The nanobody covers an exposed strand edge on a dynein light chain from Alveolata, together with the neighboring patch of aliphatic and aromatic side chains.

Target sequence: MGDHANEQIIDMPENSEMKSMKNDAFSQAKFAVENYKFENKISSHIKKFFDEKYGPNWHCVVGKHFNAYVSYDSKNFIFFYEGQLAILLYRKG

Starting nanobody: QVQLVESGGGLVQAGGSLRLSCAASGSISNFFLLGWYRQAPGKQRELVAAIINESILVYADSVKGRFTLSRDNAKNTVYLQMNSLKPEDTAVYYCNVRRGTSYWGQGTQVTVSS

Numbering is sequential along each chain, not an antibody scheme. Every structure and outcome here comes from a prediction, with no experiment behind it.

At the start, binder residues 55 to 61, in and just after CDR2, pair backbone to backbone with target Ala68, Val70 and Tyr72. The binder's Phe32, Ile52, Ile56 and Val58 cover the greasy patch around target Ile9, Phe77 and Phe79.

### Mutant 1: position 55

The substitution p.Ser55Gly is predicted to bind better than the starting design and becomes the running best. Serine hydrogen-bonds to the backbone of target Phe66 and touches Asn67. Glycine gives up both, keeping the backbone bond to target Ala68. Its wider range of backbone angles may let CDR2 meet the strand more comfortably.

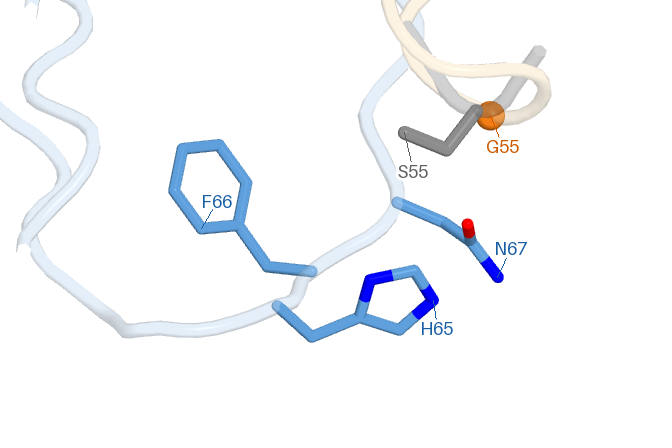
Binder p.Ser55Gly near target His65, Phe66 and Asn67, with the old side chain gray, the new orange and target residues blue. Each close-up shows one of several predicted models, with close polar atoms joined by dashes; the description keeps to bonds found in a majority of the models.

### Mutant 2: position 58

With p.Val58Trp, computed binding drops sharply. This CDR2 valine nestles among target Val70, Tyr72 and Phe77, whereas the mutant cannot be placed reliably. The indole is probably too large for that space.

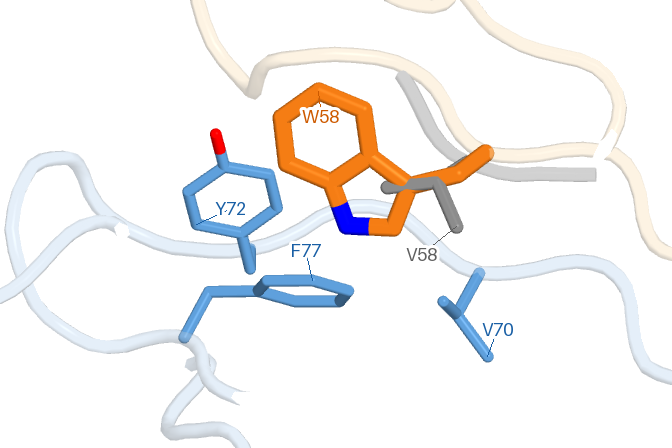
Binder p.Val58Trp, overlaid on the earlier pose, with target Val70, Tyr72 and Phe77.

### Mutant 3: position 59

The CDR2 substitution p.Tyr59Thr scores about level with the running best and is not kept. Threonine loses the ring's contact with target Tyr69 but preserves the backbone bonds to Val70 and Tyr72, suggesting that the main chain does the work here.

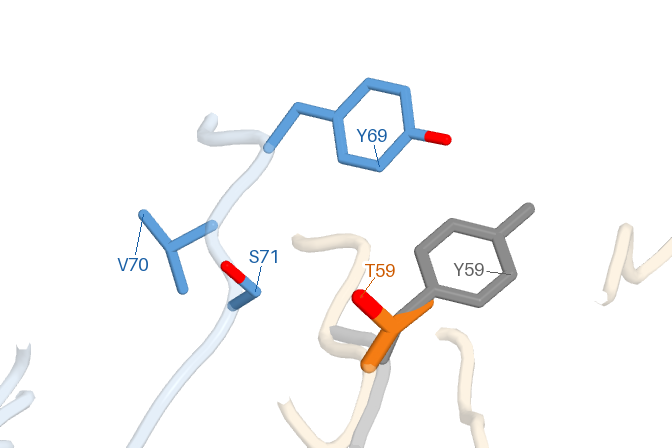
Binder p.Tyr59Thr beside target Tyr69, Val70 and Ser71.

### Mutant 4: position 33

In CDR1, p.Leu33Ser is predicted to bind more tightly and is carried forward. Both residues touch target Ile9. Elsewhere, binder Glu46 gains a hydrogen bond to target Ser74, Leu47 reaches target Asp11, and Ile52 regains a contact with target Phe77 lost in mutant 1. A smaller side chain may let the surfaces settle closer.

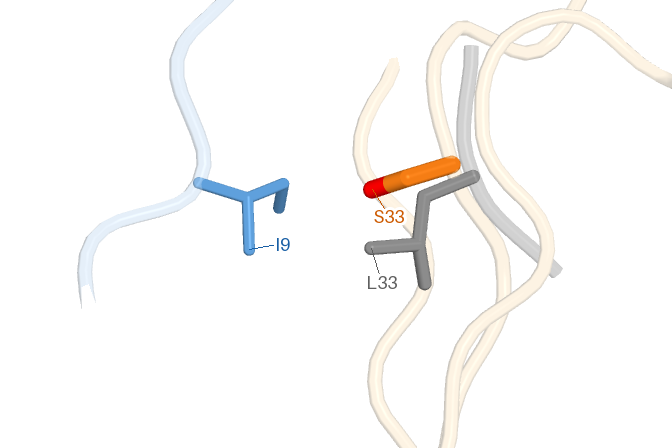
Binder p.Leu33Ser beside target Ile9.

### Mutant 5: position 55

The calculation disfavors p.Gly55Phe, so glycine stays. Phenylalanine keeps the backbone bond to target Ala68 and adds contact with Asn67. That polar neighbor presumably offers a ring too little to repay the lost flexibility.

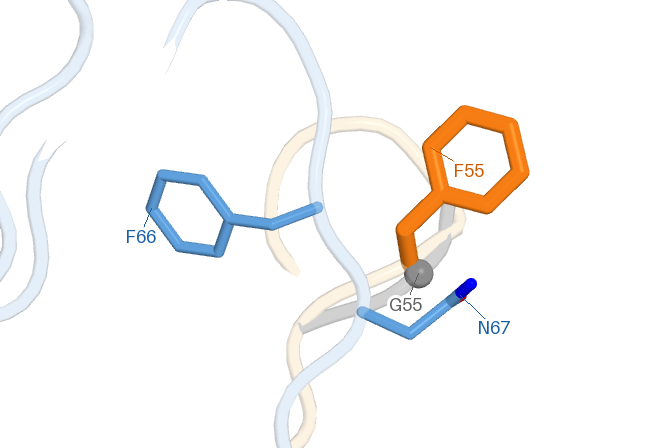
Binder p.Gly55Phe near target Phe66 and Asn67.

### Mutant 6: position 53

Computed binding goes down with p.Asn53Tyr, which is dropped. The CDR2 asparagine hydrogen-bonds to target Tyr81, while tyrosine only grazes it. The short amide seems better placed to meet that partner.

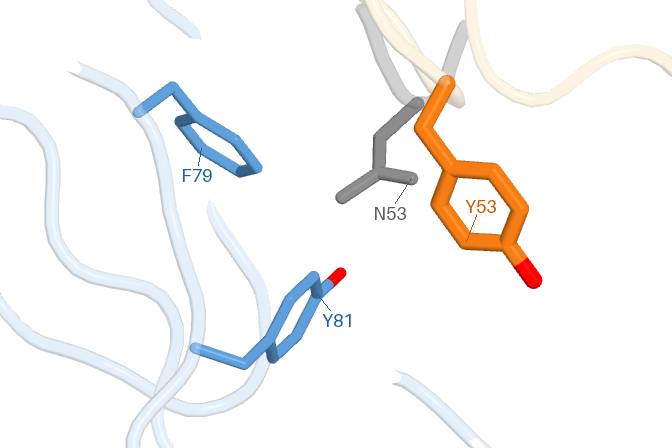
Binder p.Asn53Tyr near target Phe79 and Tyr81.

### Mutant 7: positions 52, 55 and 59

Together, p.Ile52Arg, p.Gly55Glu and p.Tyr59Trp score far below the running best, and no dependable pose emerges. Binder Ile52 normally lies against target Ile9, Phe77 and Phe79, an unwelcoming place for a charge. The other substitutions both fall on the pairing strand, however, so the blame cannot be assigned.

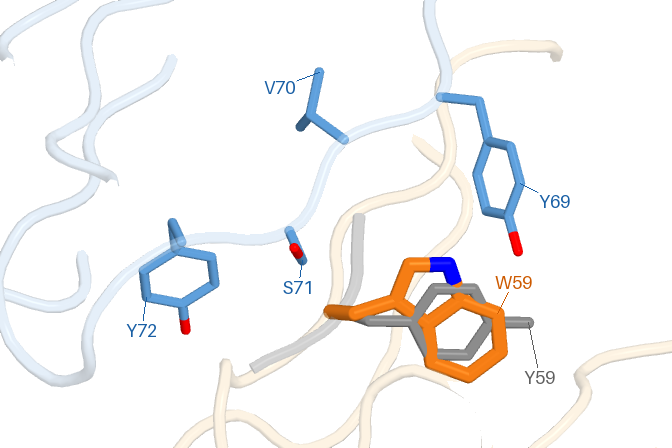
Binder p.Tyr59Trp, overlaid on the earlier pose, with target Tyr69, Val70, Ser71 and Tyr72.

### Mutant 8: position 33

Here p.Ser33Trp is predicted to bind much more weakly. Tryptophan still touches target Ile9, but binder Phe32 loses target Gln8 and binder Ile52 loses target Phe77. The bulk plausibly props these neighbors away from the surface.

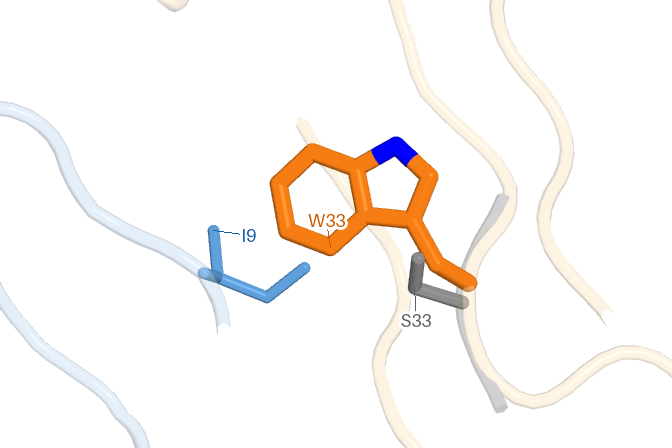
Binder p.Ser33Trp beside target Ile9.

### Mutant 9: positions 32, 33 and 53

Combining p.Phe32Val, p.Ser33Arg and p.Asn53Tyr sends computed binding far down, leaving the pose uncertain. The mutant removes the CDR1 ring that spans target Glu7, Gln8, Ile9 and Phe79, and puts a long, charged side chain where serine meets Ile9. Only the tyrosine has been tried alone, and it is already unfavorable.

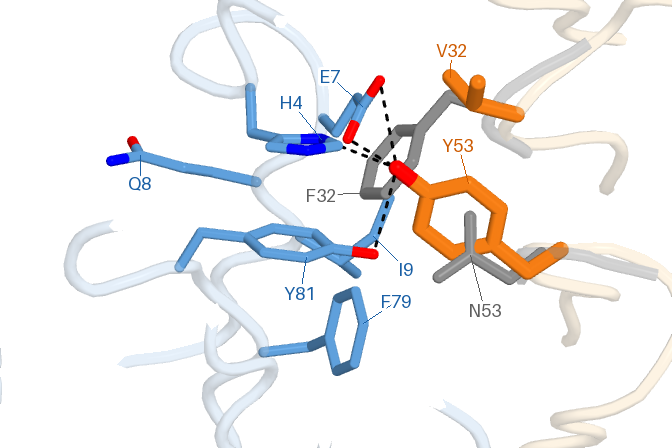
Binder p.Phe32Val and p.Asn53Tyr with target His4, Glu7, Gln8, Ile9, Phe79 and Tyr81.

### Mutant 10: position 56

The calculation strongly disfavors p.Ile56Ala. This CDR2 isoleucine fills the space between target Phe66, Asn67, Ala68 and Phe79, which alanine scarcely reaches. Binder Leu47 also loses target Asp11. The likely cost is an unfilled hydrophobic hollow beside the paired strands.

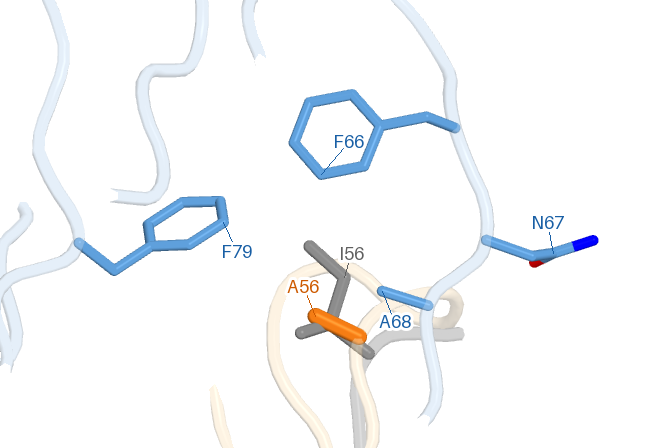
Binder p.Ile56Ala among target Phe66, Asn67, Ala68 and Phe79.

### Mutant 11: positions 32, 58 and 100

The set p.Phe32Asn, p.Val58Phe and p.Gly100Thr is predicted to bind far worse, with no trustworthy placement. Losing the ring at 32 and crowding the valine site at 58 are both plausible causes, though neither is isolated. Binder Gly100, in CDR3, only brushes target Asn6 beforehand.

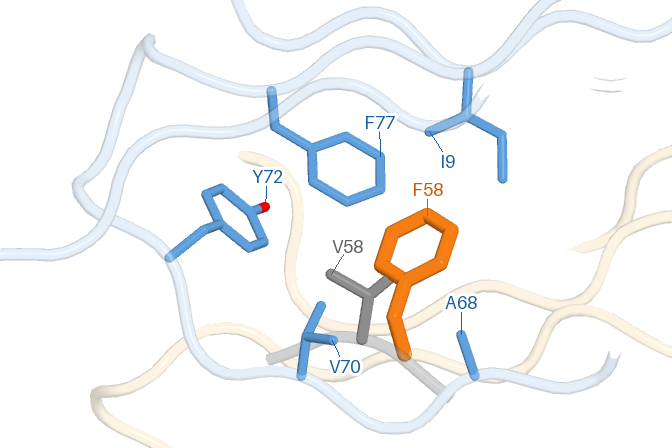
Binder p.Val58Phe with target Ile9, Ala68, Val70, Tyr72 and Phe77.

### Mutant 12: position 59

Retried with Ser33 in place, p.Tyr59Thr leaves computed binding essentially unchanged and is set aside. Again the backbone pairing survives and the contact with target Tyr69 goes. Binder Leu47 gains a backbone hydrogen bond to target Tyr72 and contact with Phe77, without a net benefit.

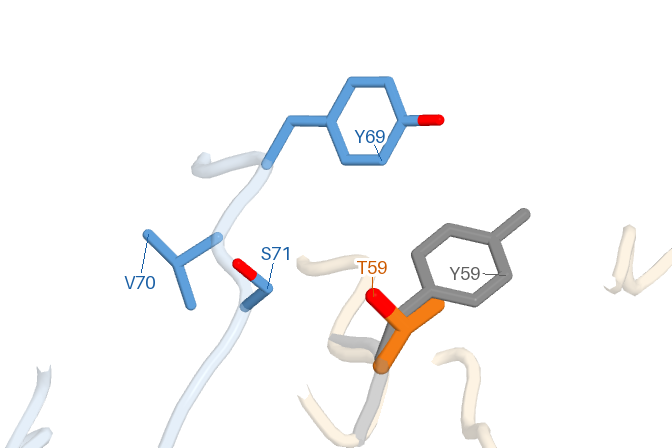
Binder p.Tyr59Thr beside target Tyr69, Val70 and Ser71.

### Mutant 13: positions 59, 98 and 101

The combination of p.Tyr59Thr, p.Arg98Lys and p.Thr101Gly scores above the running best, and all three are carried forward. In CDR3, Arg98's hydrogen bond to the target Gln8 backbone gives way to Lys98 resting against Ile9, while position 101 has no lasting contact either way. In the framework, Gln44 reaches target Lys75 and Leu47 gains backbone hydrogen bonds to target Asp11 and Tyr72. Since Thr59 alone is neutral, the CDR3 changes may matter, but no mutant separates them.

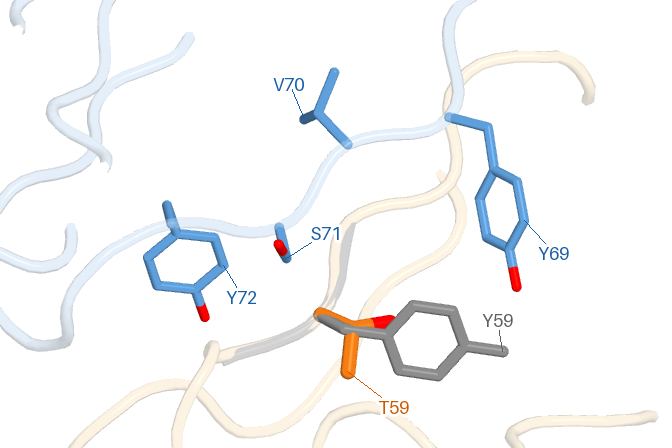
Binder p.Tyr59Thr with target Tyr69, Val70, Ser71 and Tyr72.

### Mutant 14: position 58

With p.Val58Met, the nanobody is predicted to bind far more weakly. Methionine touches the same target Val70, Tyr72 and Phe77, yet binder Gln44 loses target Lys75 and binder Ile56 loses target Asn67. Hydrophobicity alone seems insufficient: valine's compact, branched shape probably suits both the pocket and the strand.

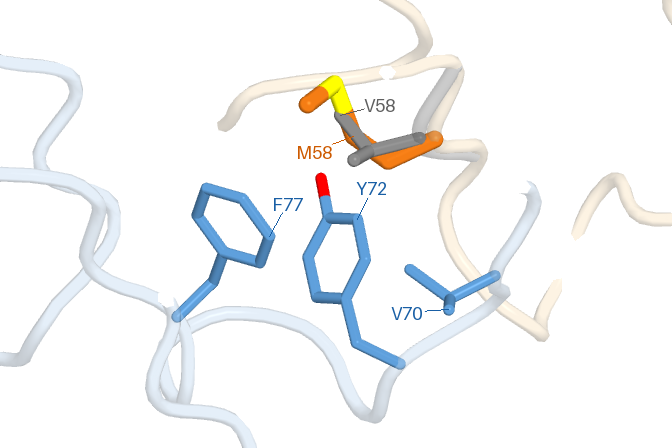
Binder p.Val58Met among target Val70, Tyr72 and Phe77.

### Mutant 15: positions 33, 52 and 55

Applied together, p.Ser33Gln, p.Ile52Gly and p.Gly55Ala score well below the running best and yield no convincing complex. Glycine at 52 removes the side chain covering target Ile9, Phe77 and Phe79, while 33 and 55 both grow. Any of these could contribute.

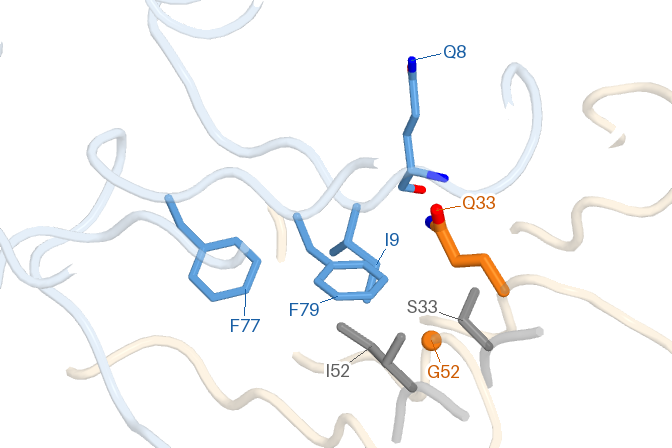
Binder p.Ser33Gln and p.Ile52Gly with target Gln8, Ile9, Phe77 and Phe79.

### Mutant 16: position 33

The substitution p.Ser33Asn is predicted to bind worse, so serine stays. Asparagine keeps contact with target Ile9 and adds a hydrogen bond to the Glu7 backbone, while binder Lys98 and Gly100 gain bonds to target Gln8 and Asn6. These contacts do not explain the decline, although it fits a preference for small size here.

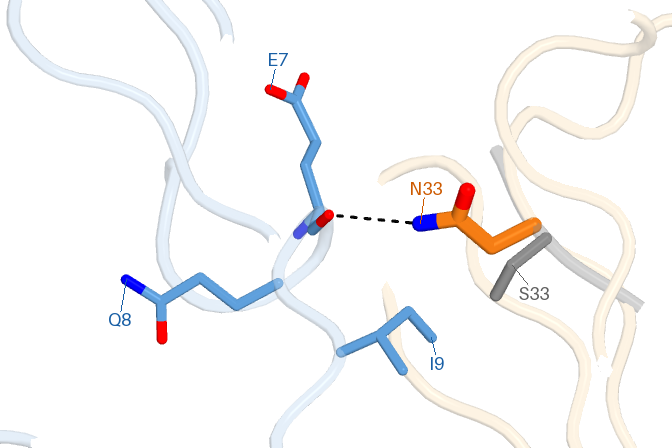
Binder p.Ser33Asn near target Glu7, Gln8 and Ile9.

### Mutant 17: position 55

Computed binding falls with p.Gly55Ala, and glycine is retained. Alanine keeps the backbone bond to target Ala68 and touches Asn67, while binder Ile56 loses its own contact with that asparagine. Serine, phenylalanine and alanine all trail glycine, suggesting that even a methyl group interferes.

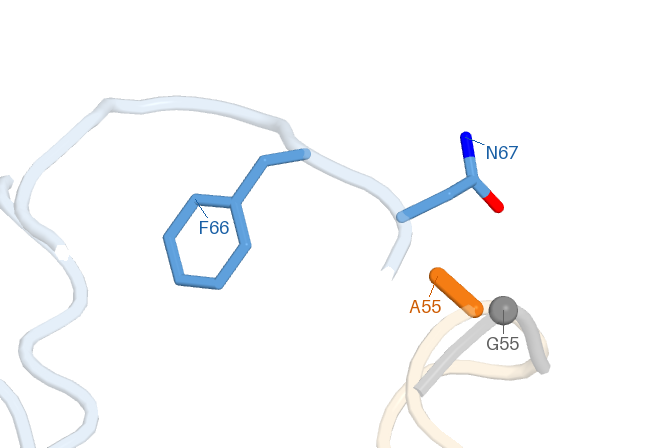
Binder p.Gly55Ala near target Phe66 and Asn67.

### Mutant 18: position 57

In CDR2, p.Leu57Val makes no clear difference to predicted binding and is not adopted. Both residues form backbone bonds with target Ala68 and Val70 and lean on Tyr69, so either aliphatic side chain appears adequate.

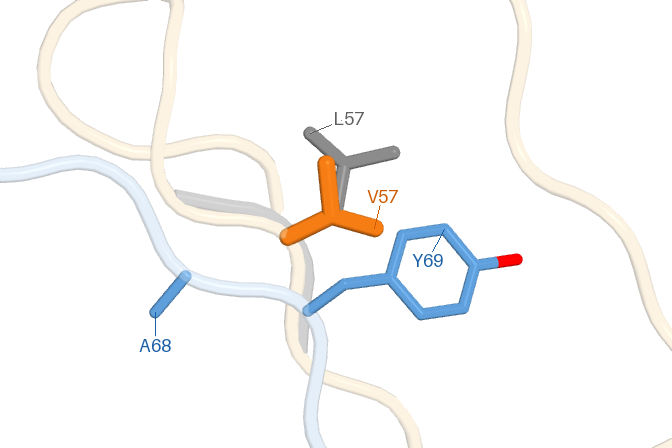
Binder p.Leu57Val beside target Ala68 and Tyr69.

### The final design

The best design overall is mutant 13, carrying p.Leu33Ser, p.Ser55Gly, p.Tyr59Thr, p.Arg98Lys and p.Thr101Gly. It is predicted to bind far better than the start, with a confidently modelled interface.

Final nanobody: QVQLVESGGGLVQAGGSLRLSCAASGSISNFFSLGWYRQAPGKQRELVAAIINEGILVTADSVKGRFTLSRDNAKNTVYLQMNSLKPEDTAVYYCNVKRGGSYWGQGTQVTVSS

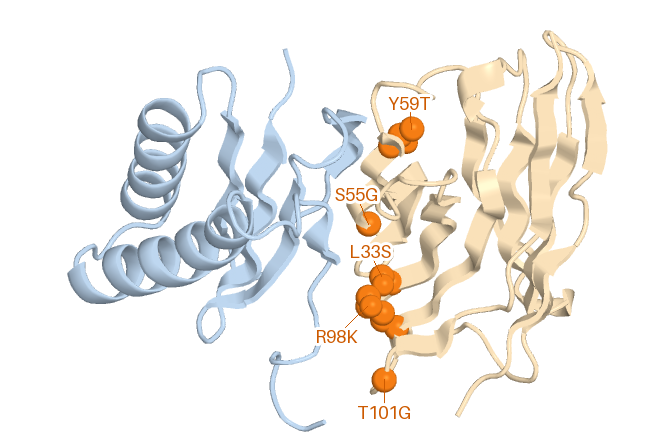
The final complex, with the target pale blue, the binder pale orange and side chains that differ from the start as orange spheres.

### What this target wants

The predictions favor a binder that pairs its backbone with target Ala68, Val70 and Tyr72 and fits closely over the adjacent hydrophobic patch. Single substitutions support compact valine at binder position 58, space-filling isoleucine at 56, and asparagine at 53 to hydrogen-bond with target Tyr81. Binder Phe32 and Ile52 also cover the patch, though they are changed only in combinations. The salt bridge from binder Asp61 to target Lys92 appears in both the starting and final designs but is untested.

The calculation prefers glycine at 55 and small serine at 33, while tolerating leucine or valine at 57 and tyrosine or threonine at 59. Lys98 and Gly101 are supported only as a package with Thr59. Avoid enlarging 33, 55 or 58, trimming 56, or putting tyrosine at 53. Extra contacts alone are a poor guide, since several mutants gain them without any rise in predicted binding.